User: The target is an iron-sulfur cluster assembly accessory protein from Planctomycetota.

Target sequence: MSETTQAQSETQTTGEKKPSFRDRAKPATESFGVRLSEKAAEQIKAILERDNYPDTMYLFVGVKGGGCSGLQYVLDLRDEAHAPVADTDEVFESQGIHIVCDLKSYVVGNLTGTLIDYQDGGLMGSGFVFKNPNAKHACGCGSSYSA

Starting minibinder: SDDDDDDDIFDLIVDLAIEFVAEAIKEAKEKGPENILDILKIDDDDNVVIKGNPELNERFIKIVKERFTEEQREKFKRILKELVKNLRERFRNR

Computed backbone of the complex, before any changes:
Amino acid sequence: MSETTQAQSETQTTGEKKPSFRDRAKPATESFGVRLSEKAAEQIKAILERDNYPDTMYLFVGVKGGGCSGLQYVLDLRDEAHAPVADTDEVFESQGIHIVCDLKSYVVGNLTGTLIDYQDGGLMGSGFVFKNPNAKHACGCGSSYSA
Amino acid sequence: SDDDDDDDIFDLIVDLAIEFVAEAIKEAKEKGPENILDILKIDDDDNVVIKGNPELNERFIKIVKERFTEEQREKFKRILKELVKNLRERFRNR
Repeated sequence: MSETTQAQSETQTTGEKKPSFRDRAKPATESFGVRLSEKAAEQIKAILERDNYPDTMYLFVGVKGGGCSGLQYVLDLRDEAHAPVADTDEVFESQGIHIVCDLKSYVVGNLTGTLIDYQDGGLMGSGFVFKNPNAKHACGCGSSYSA
Repeated sequence: SDDDDDDDIFDLIVDLAIEFVAEAIKEAKEKGPENILDILKIDDDDNVVIKGNPELNERFIKIVKERFTEEQREKFKRILKELVKNLRERFRNR
């Protein structure tokens, strides 16, 4: 009874603990990192709870080529168990959510200061929108831009 | 032409800078987590170097000198310094 509990605890503490990428998260602000509006954060938390996502989930933000303006935002929920966070990735915290952005997306996309908001039921429908202060052009849908 | 594709050249500069940062992180992990602040130095020519790995430093310096103009090399140095600053703050503020 007691010996099994202590042995498991010592084993987990001594050999199984590894650094979490969450330990290096920095708070996001209007001028640093990628941040979430209160609405966006509430929506993401609701998705995580509704679908019983594990504690290993994180929010990935990045860019890829394509879309109507040359760069397209990527917003995705990923599981660190299957999509490990690289040491070069930037990690931010906003509204209690850990946001991971690959370093290339952050620099090439000029993503610092970006606000991810959520728009309830407009003419374009409900969805996440990106407000990047550094974007030269933004598509009307809010998911593409030129940097 | 290279002059018409500033975004493509910028992309290559960023890729090389990120590769250098990845190598620096690898060295720090092998030598201990506190060593990233001591491993990365700025030399007399304003280059970021990994202390104790002259072969790697020489490789990166050679690539930069052979592949980039003086202006592009200055962009590389600035990007790399900013990435290293963020890396140092990560270890200092933990």

Advisor: All structures and effects described here come from a structure prediction model rather than from measurement, and real binding may differ.

User: Round 1 is p.Ile18Val, in the binder's first helix. Is the binder improved by it?

Advisor: The starting design has no reliable placement on the target, so Ile18 has no known partners. The substitution appears not to help, as predicted binding worsens. Valine is one carbon smaller, but the variant's placement is also uncertain, and contacts cannot explain the loss.

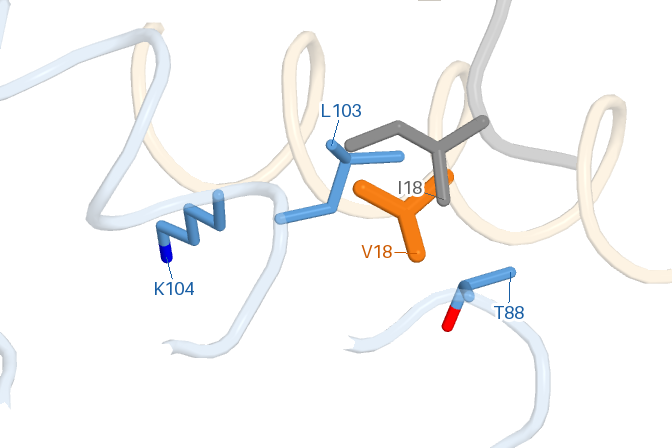
The p.Ile18Val site, with the old side chain in gray, the new one in orange, and target Thr88, Leu103 and Lys104 in blue. Only one of the repeated predictions is pictured each time, with dashes for its possible hydrogen bonds; a bond that most other predictions lack is treated as absent in the text.

User: Round 2 returns to the starting design with p.Arg90Tyr, in helix 4, where the arginine's partners are likewise unknown. Could it give a tighter hold?

Advisor: No, a looser hold is predicted. A flexible, positive side chain becomes a neutral aromatic one. The charge may matter, but there is still no dependable complex to show why.

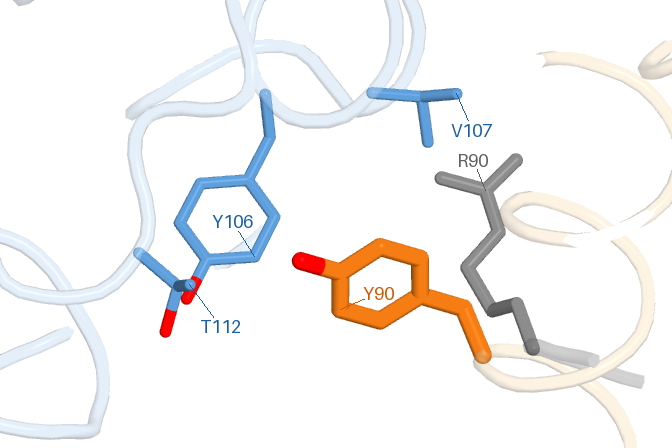
The p.Arg90Tyr site near target Tyr106, Val107 and Thr112, with the old binder overlaid on the new pose.

User: Round 3 is p.Val14Ser, at a helix 1 position with no assignable contacts. Does this variant outperform the starting design?

Advisor: No, it is predicted to underperform, and its placement remains unresolved. Serine is smaller and polar, so lost hydrophobic surface is a possible cause. The starting design stays.

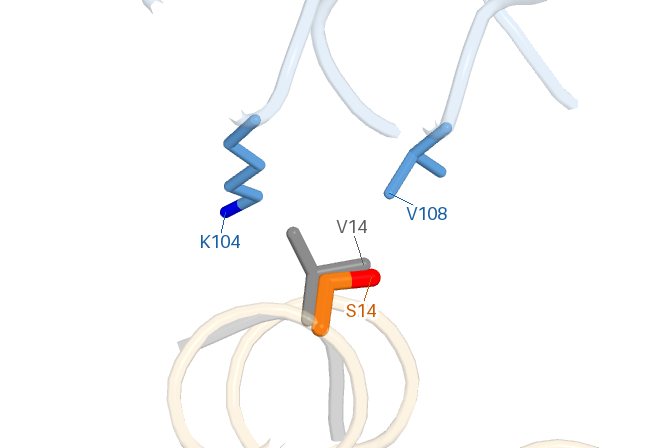
The p.Val14Ser site near target Lys104 and Val108, with the old binder overlaid on the new pose.

User: Round 4 is p.Leu56Val/p.Leu83Met, in helices 3 and 4. Neither leucine has established partners. Is the binder improved by the pair?

Advisor: It appears so: predicted binding improves, and this becomes the best design so far. The binder now has a defined position, with its Met83 against target Leu103 and Val107, while its Val56 makes no lasting target contact. Flexible methionine may fit that hydrophobic patch well, though neither substitution is tested alone.

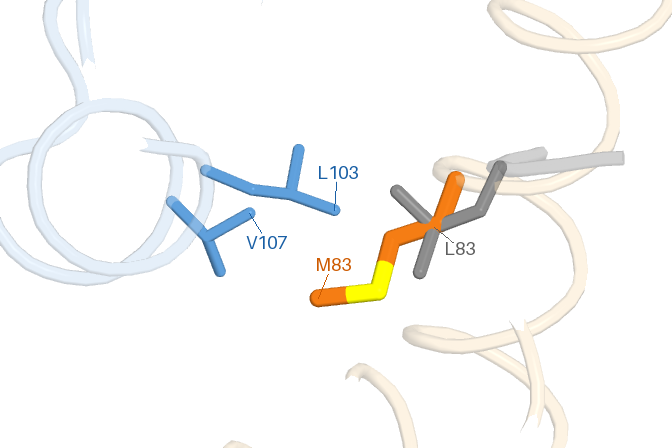
The p.Leu83Met substitution beside target Leu103 and Val107.

User: Round 5 adds p.Asp15Tyr in helix 1, where the aspartate forms a salt bridge with target Lys104. Could it tighten the hold?

Advisor: No, the predicted hold is far looser, and the model can no longer place the binder reliably. Either the lost charge or the bulky ring could be responsible. The binder keeps Asp15.

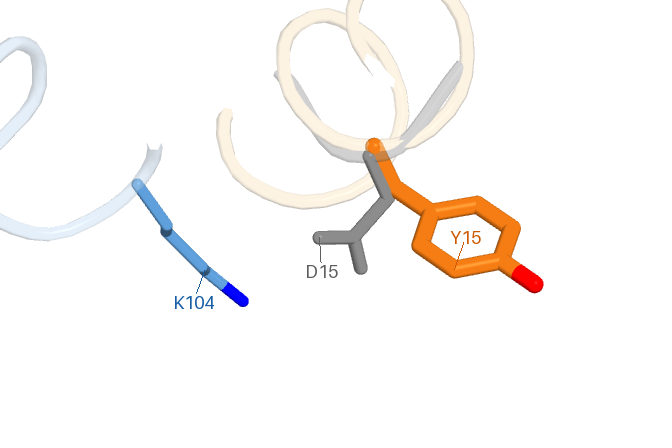
The p.Asp15Tyr site and target Lys104, with the variant overlaid on the earlier design's pose.

User: Round 6 is p.Asn86Val, in helix 4. The asparagine hydrogen-bonds to target Glu90 and, through its backbone, to target Lys26. Does the variant outperform the best design so far?

Advisor: Yes, by a large predicted margin, and it is carried forward. Binder Val86 packs against target Glu90, Leu103 and Tyr106. Nearby, binder Glu89 now rests on target Phe32, and binder Arg90 gains a salt bridge with target Glu90 and a hydrogen bond to the backbone of target Thr88. A compact nonpolar group probably suits this largely hydrophobic spot and seats the helix so that its neighbors can engage.

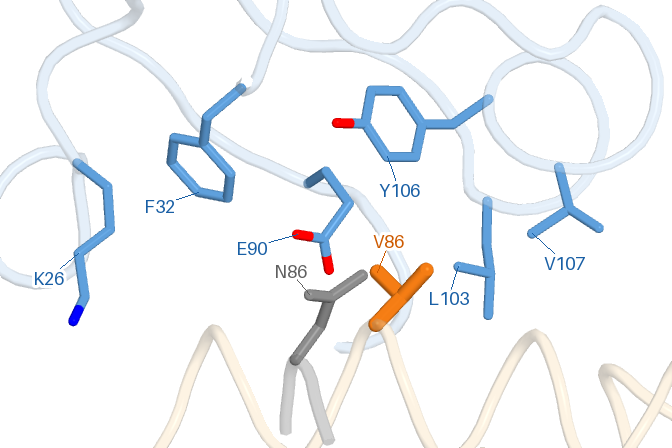
The p.Asn86Val substitution among target Lys26, Phe32, Glu90, Leu103, Tyr106 and Val107.

User: Round 7, p.Val86Ser, replaces that valine lying against target Glu90, Leu103 and Tyr106. Is the binder improved?

Advisor: It appears not; predicted binding worsens sharply. Serine hydrogen-bonds to target Glu90, but the packing disappears, and binder Arg90 loses its links to target Thr88 and Glu90. Both polar residues tried here fare much worse than valine, suggesting that nonpolar packing is worth more than a hydrogen bond at this position.

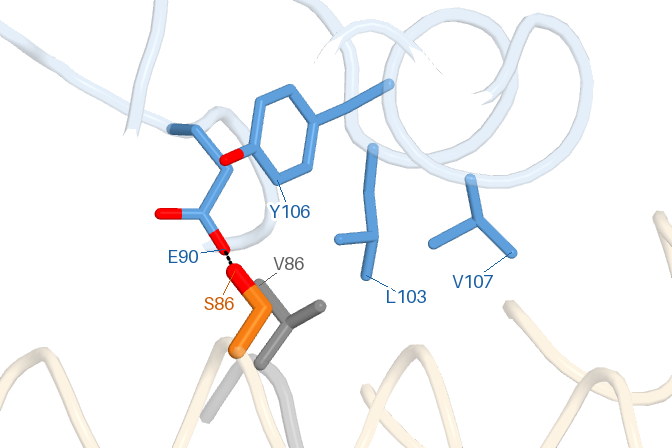
The p.Val86Ser substitution with target Glu90, Leu103, Tyr106 and Val107.

User: Round 8 is p.Asp15Asn, again at the binder's salt bridge to target Lys104. Could this give a tighter hold?

Advisor: No, the modelled hold stays similar, so aspartate remains. Neutral asparagine only grazes target Lys104, which suggests this salt bridge is dispensable. The trouble with tyrosine was therefore more likely its size or shape than its lack of charge.

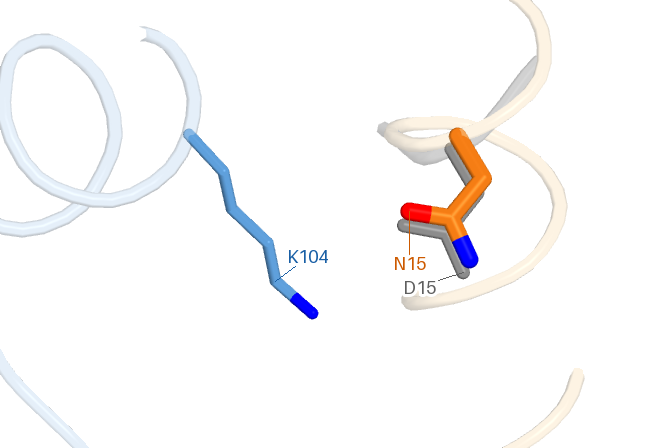
The p.Asp15Asn substitution next to target Lys104.

User: Round 9 is p.Val21Ile, in helix 1, where the valine leans on target Leu103. Does it outperform the best design so far?

Advisor: No, they are predicted to perform alike, and valine is retained. Isoleucine meets the same target leucine, so its extra carbon seems to be accommodated without adding anything useful.

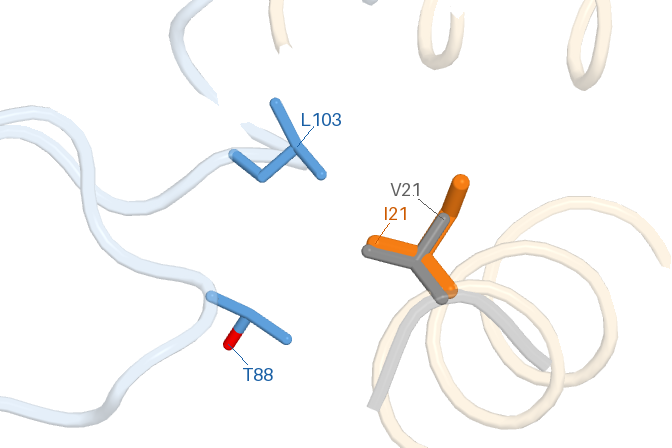
The p.Val21Ile substitution with target Thr88 and Leu103.

User: Round 10 is p.Ile25His. This helix 1 isoleucine lies against Asp87 and Thr88 in a target loop. Is the binder improved by the change?

Advisor: It appears not; computed binding is far worse. Histidine touches the same residues, so the contacts alone do not explain the drop. Its flat, polar ring may fit less well than a branched hydrocarbon, or be costlier to shield from water.

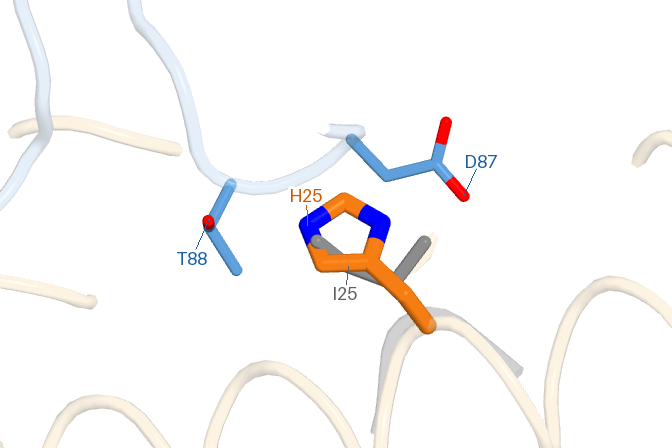
The p.Ile25His substitution beside target Asp87 and Thr88.

User: Round 11 is p.Glu89Arg/p.Arg92Glu. Binder Glu89, in helix 4, rests on target Phe32, and binder Arg92, in the loop beyond, just brushes target Lys26. Could swapping the charges tighten the hold?

Advisor: No, a similar hold is expected, and the pair is not kept. The new arginine still rests on target Phe32, and the new glutamate hardly reaches target Lys26. Glutamate and arginine both have a hydrocarbon stretch that can lie on a ring, which may explain why either charge is tolerated at binder position 89.

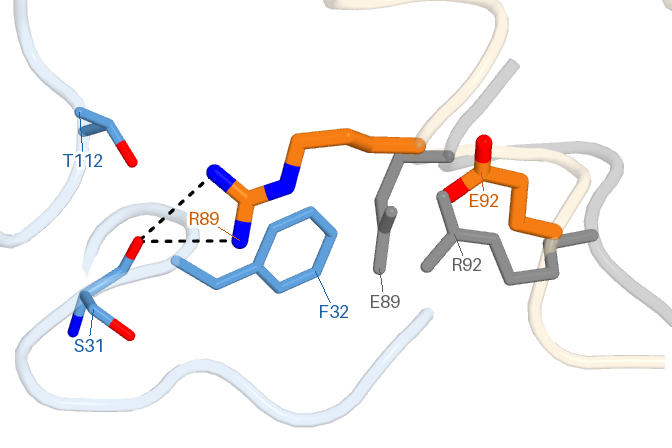
The p.Glu89Arg/p.Arg92Glu pair with target Ser31, Phe32 and Thr112.

User: Round 12 is p.Val14Ala/p.Arg90Ala. What do these residues touch now, and does the variant outperform the best design so far?

Advisor: Binder Val14 packs against target Lys104 and Val108. Binder Arg90 hydrogen-bonds to the backbone of target Asp87, Thr88 and Asp89 and forms a salt bridge with target Glu90, despite sitting near the positive target Arg24.

The variant is predicted to underperform by a wide margin. Binder Ala14 keeps target Lys104 but loses Val108, while binder Ala90 only skims target Lys26, Phe32 and Glu90. Alanine seems too short for either role, but the blame cannot be divided between the substitutions.

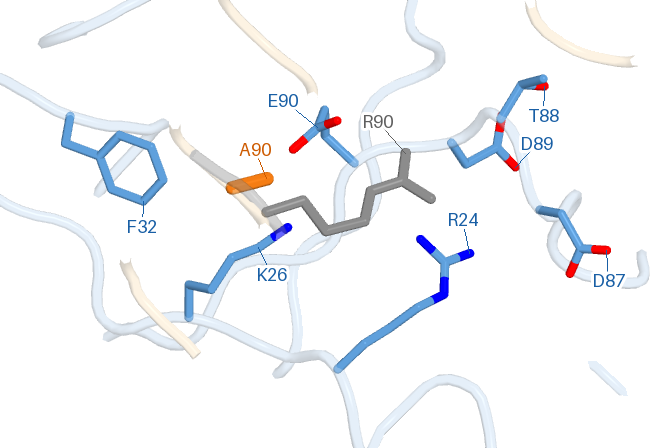
The p.Arg90Ala substitution with target Arg24, Lys26, Phe32 and Asp87 through Glu90.

User: Round 13 is p.Arg90Trp alone, replacing the arginine that engages the target's loop backbone and Glu90. Is the binder improved?

Advisor: It appears not; predicted binding falls steeply. Tryptophan packs against target Lys26, Phe32 and Glu90, and its backbone hydrogen-bonds to that lysine, but the salt bridge and the bonds to the loop are gone. Bulk apparently cannot replace arginine's positive charge and spread of hydrogen-bond donors along this acidic stretch.

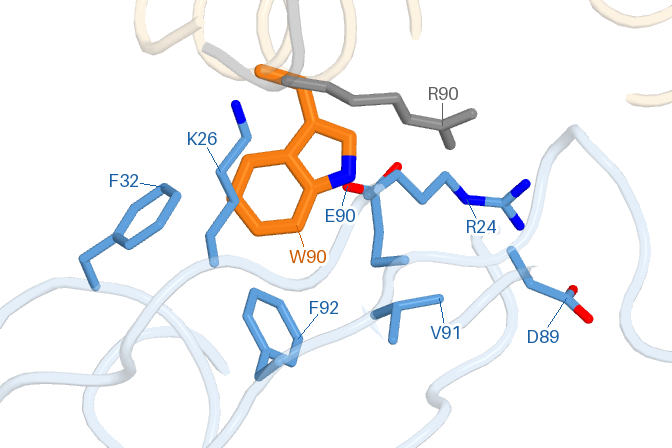
The p.Arg90Trp substitution among target residues including Arg24, Lys26, Phe32, Asp89 and Glu90.

User: Round 14 repeats p.Ile18Val, now on the best design so far, where the isoleucine contacts target Thr88 and Lys104. Could it give a tighter hold?

Advisor: Yes, a tighter hold is predicted, and the substitution is kept. Valine touches the same residues, so the contacts offer no clear reason. Since this substitution hurt the starting design, its effect seems to depend on the rest of the binder. Perhaps the smaller side chain fits better only once helix 4 is seated.

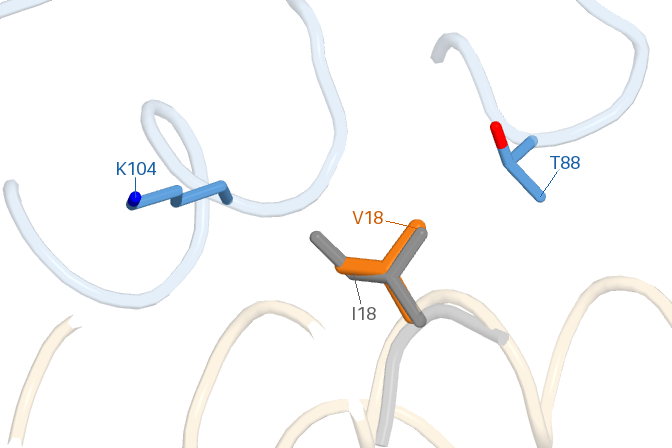
The p.Ile18Val substitution with target Thr88 and Lys104.

User: Round 15 is p.Asp7Gln/p.Glu89Asp. Binder Asp7, in helix 1, lightly touches target Gly66 and Gly67. Binder Glu89 lies on target Phe32, and its backbone hydrogen-bonds to target Lys26. Does this variant outperform the best design so far?

Advisor: No, the two perform alike in the predictions, and neither substitution is adopted. Binder Gln7 has no persistent target contact, and the shorter binder Asp89 only grazes target Phe32 and lacks the bond to target Lys26. Those contacts seem to matter little, unless the two changes offset each other.

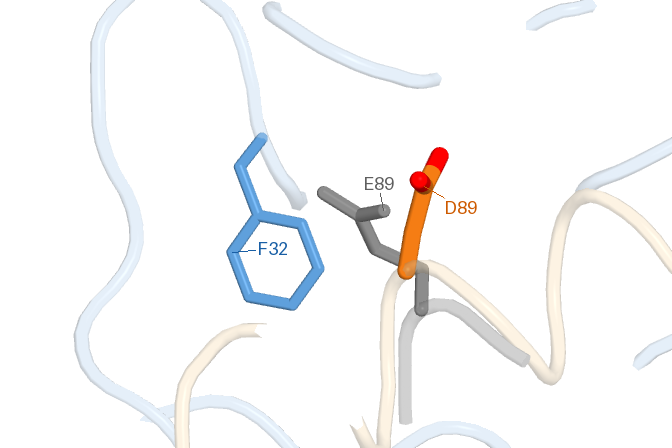
The p.Glu89Asp substitution beside target Phe32.

User: Round 16 is p.Lys62Arg, in helix 3, where the lysine has no regular contact with the target. Is the binder improved by it?

Advisor: It appears not; predicted binding is essentially unchanged, and lysine stays. Arginine does not engage the target either, and a swap that preserves charge away from the interface probably has little to act on.

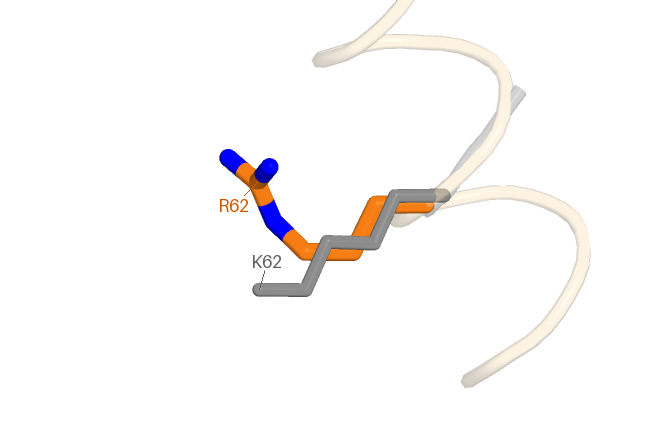
The p.Lys62Arg site, with no target residue close enough to be drawn.

User: Round 17 is p.Ala22Leu, in helix 1, where the alanine only just reaches target Thr88. Could it tighten the hold?

Advisor: No, the computed hold is looser. Leucine does pack against target Thr88, but binder Val18 loses its contact with target Lys104. The larger side chain may nudge the helix out of position, so that a local gain costs packing elsewhere.

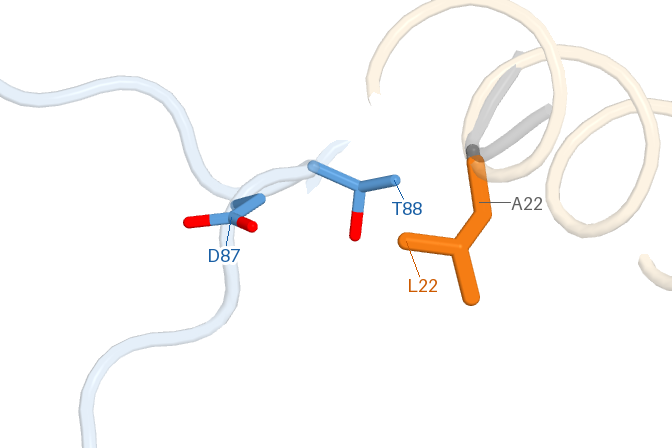
The p.Ala22Leu substitution beside target Asp87 and Thr88.

User: Which design is best overall?

Advisor: It is the round 14 design, carrying p.Ile18Val/p.Leu56Val/p.Leu83Met/p.Asn86Val. Its predicted binding is far better than the starting design's, and its interface is modelled with confidence.

Final sequence: SDDDDDDDIFDLIVDLAVEFVAEAIKEAKEKGPENILDILKIDDDDNVVIKGNPEVNERFIKIVKERFTEEQREKFKRILKEMVKVLRERFRNR

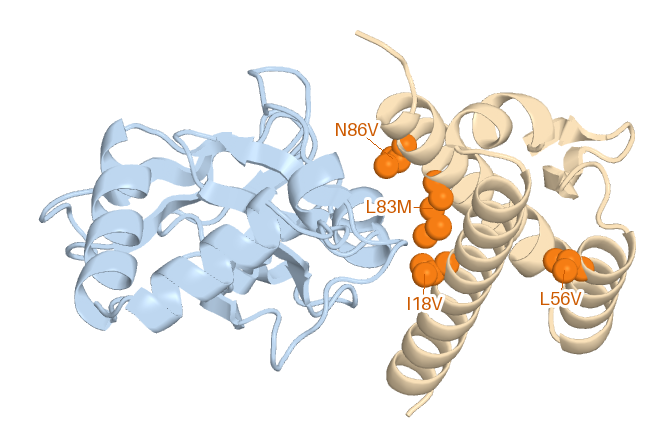
The whole final complex, with the target in pale blue, the binder in pale orange and the side chains that differ from the start as orange spheres.

User: What does this target want from a binder?

Advisor: The predictions favor nonpolar side chains from binder helices 1 and 4 against the target's helical patch of Leu103, Lys104, Tyr106, Val107 and Val108. The binder supplies Phe10, Val14, Val18, Val21, Met83 and Val86, with the clearest evidence for valine at 86. Isoleucine serves equally well at 21, while valine is preferred at 18 only in the improved design.

Along the target's stretch from Asp87 to Glu90, they favor a branched hydrocarbon at binder position 25 and arginine at binder position 90, which can bond to both the loop backbone and the glutamate. Salt bridges also join binder Asp11 and Asp15 to target Lys104, and binder Lys29 to target Asp87, although position 15 tolerates asparagine and the others are untested.

In the binder, the predictions argue against small polar residues at 86, histidine at 25, bulky groups at 15 or 22, replacing Arg90 and, less certainly, shrinking Val14. The changes tried at binder positions 7, 62, 89 and 92 make little predicted difference.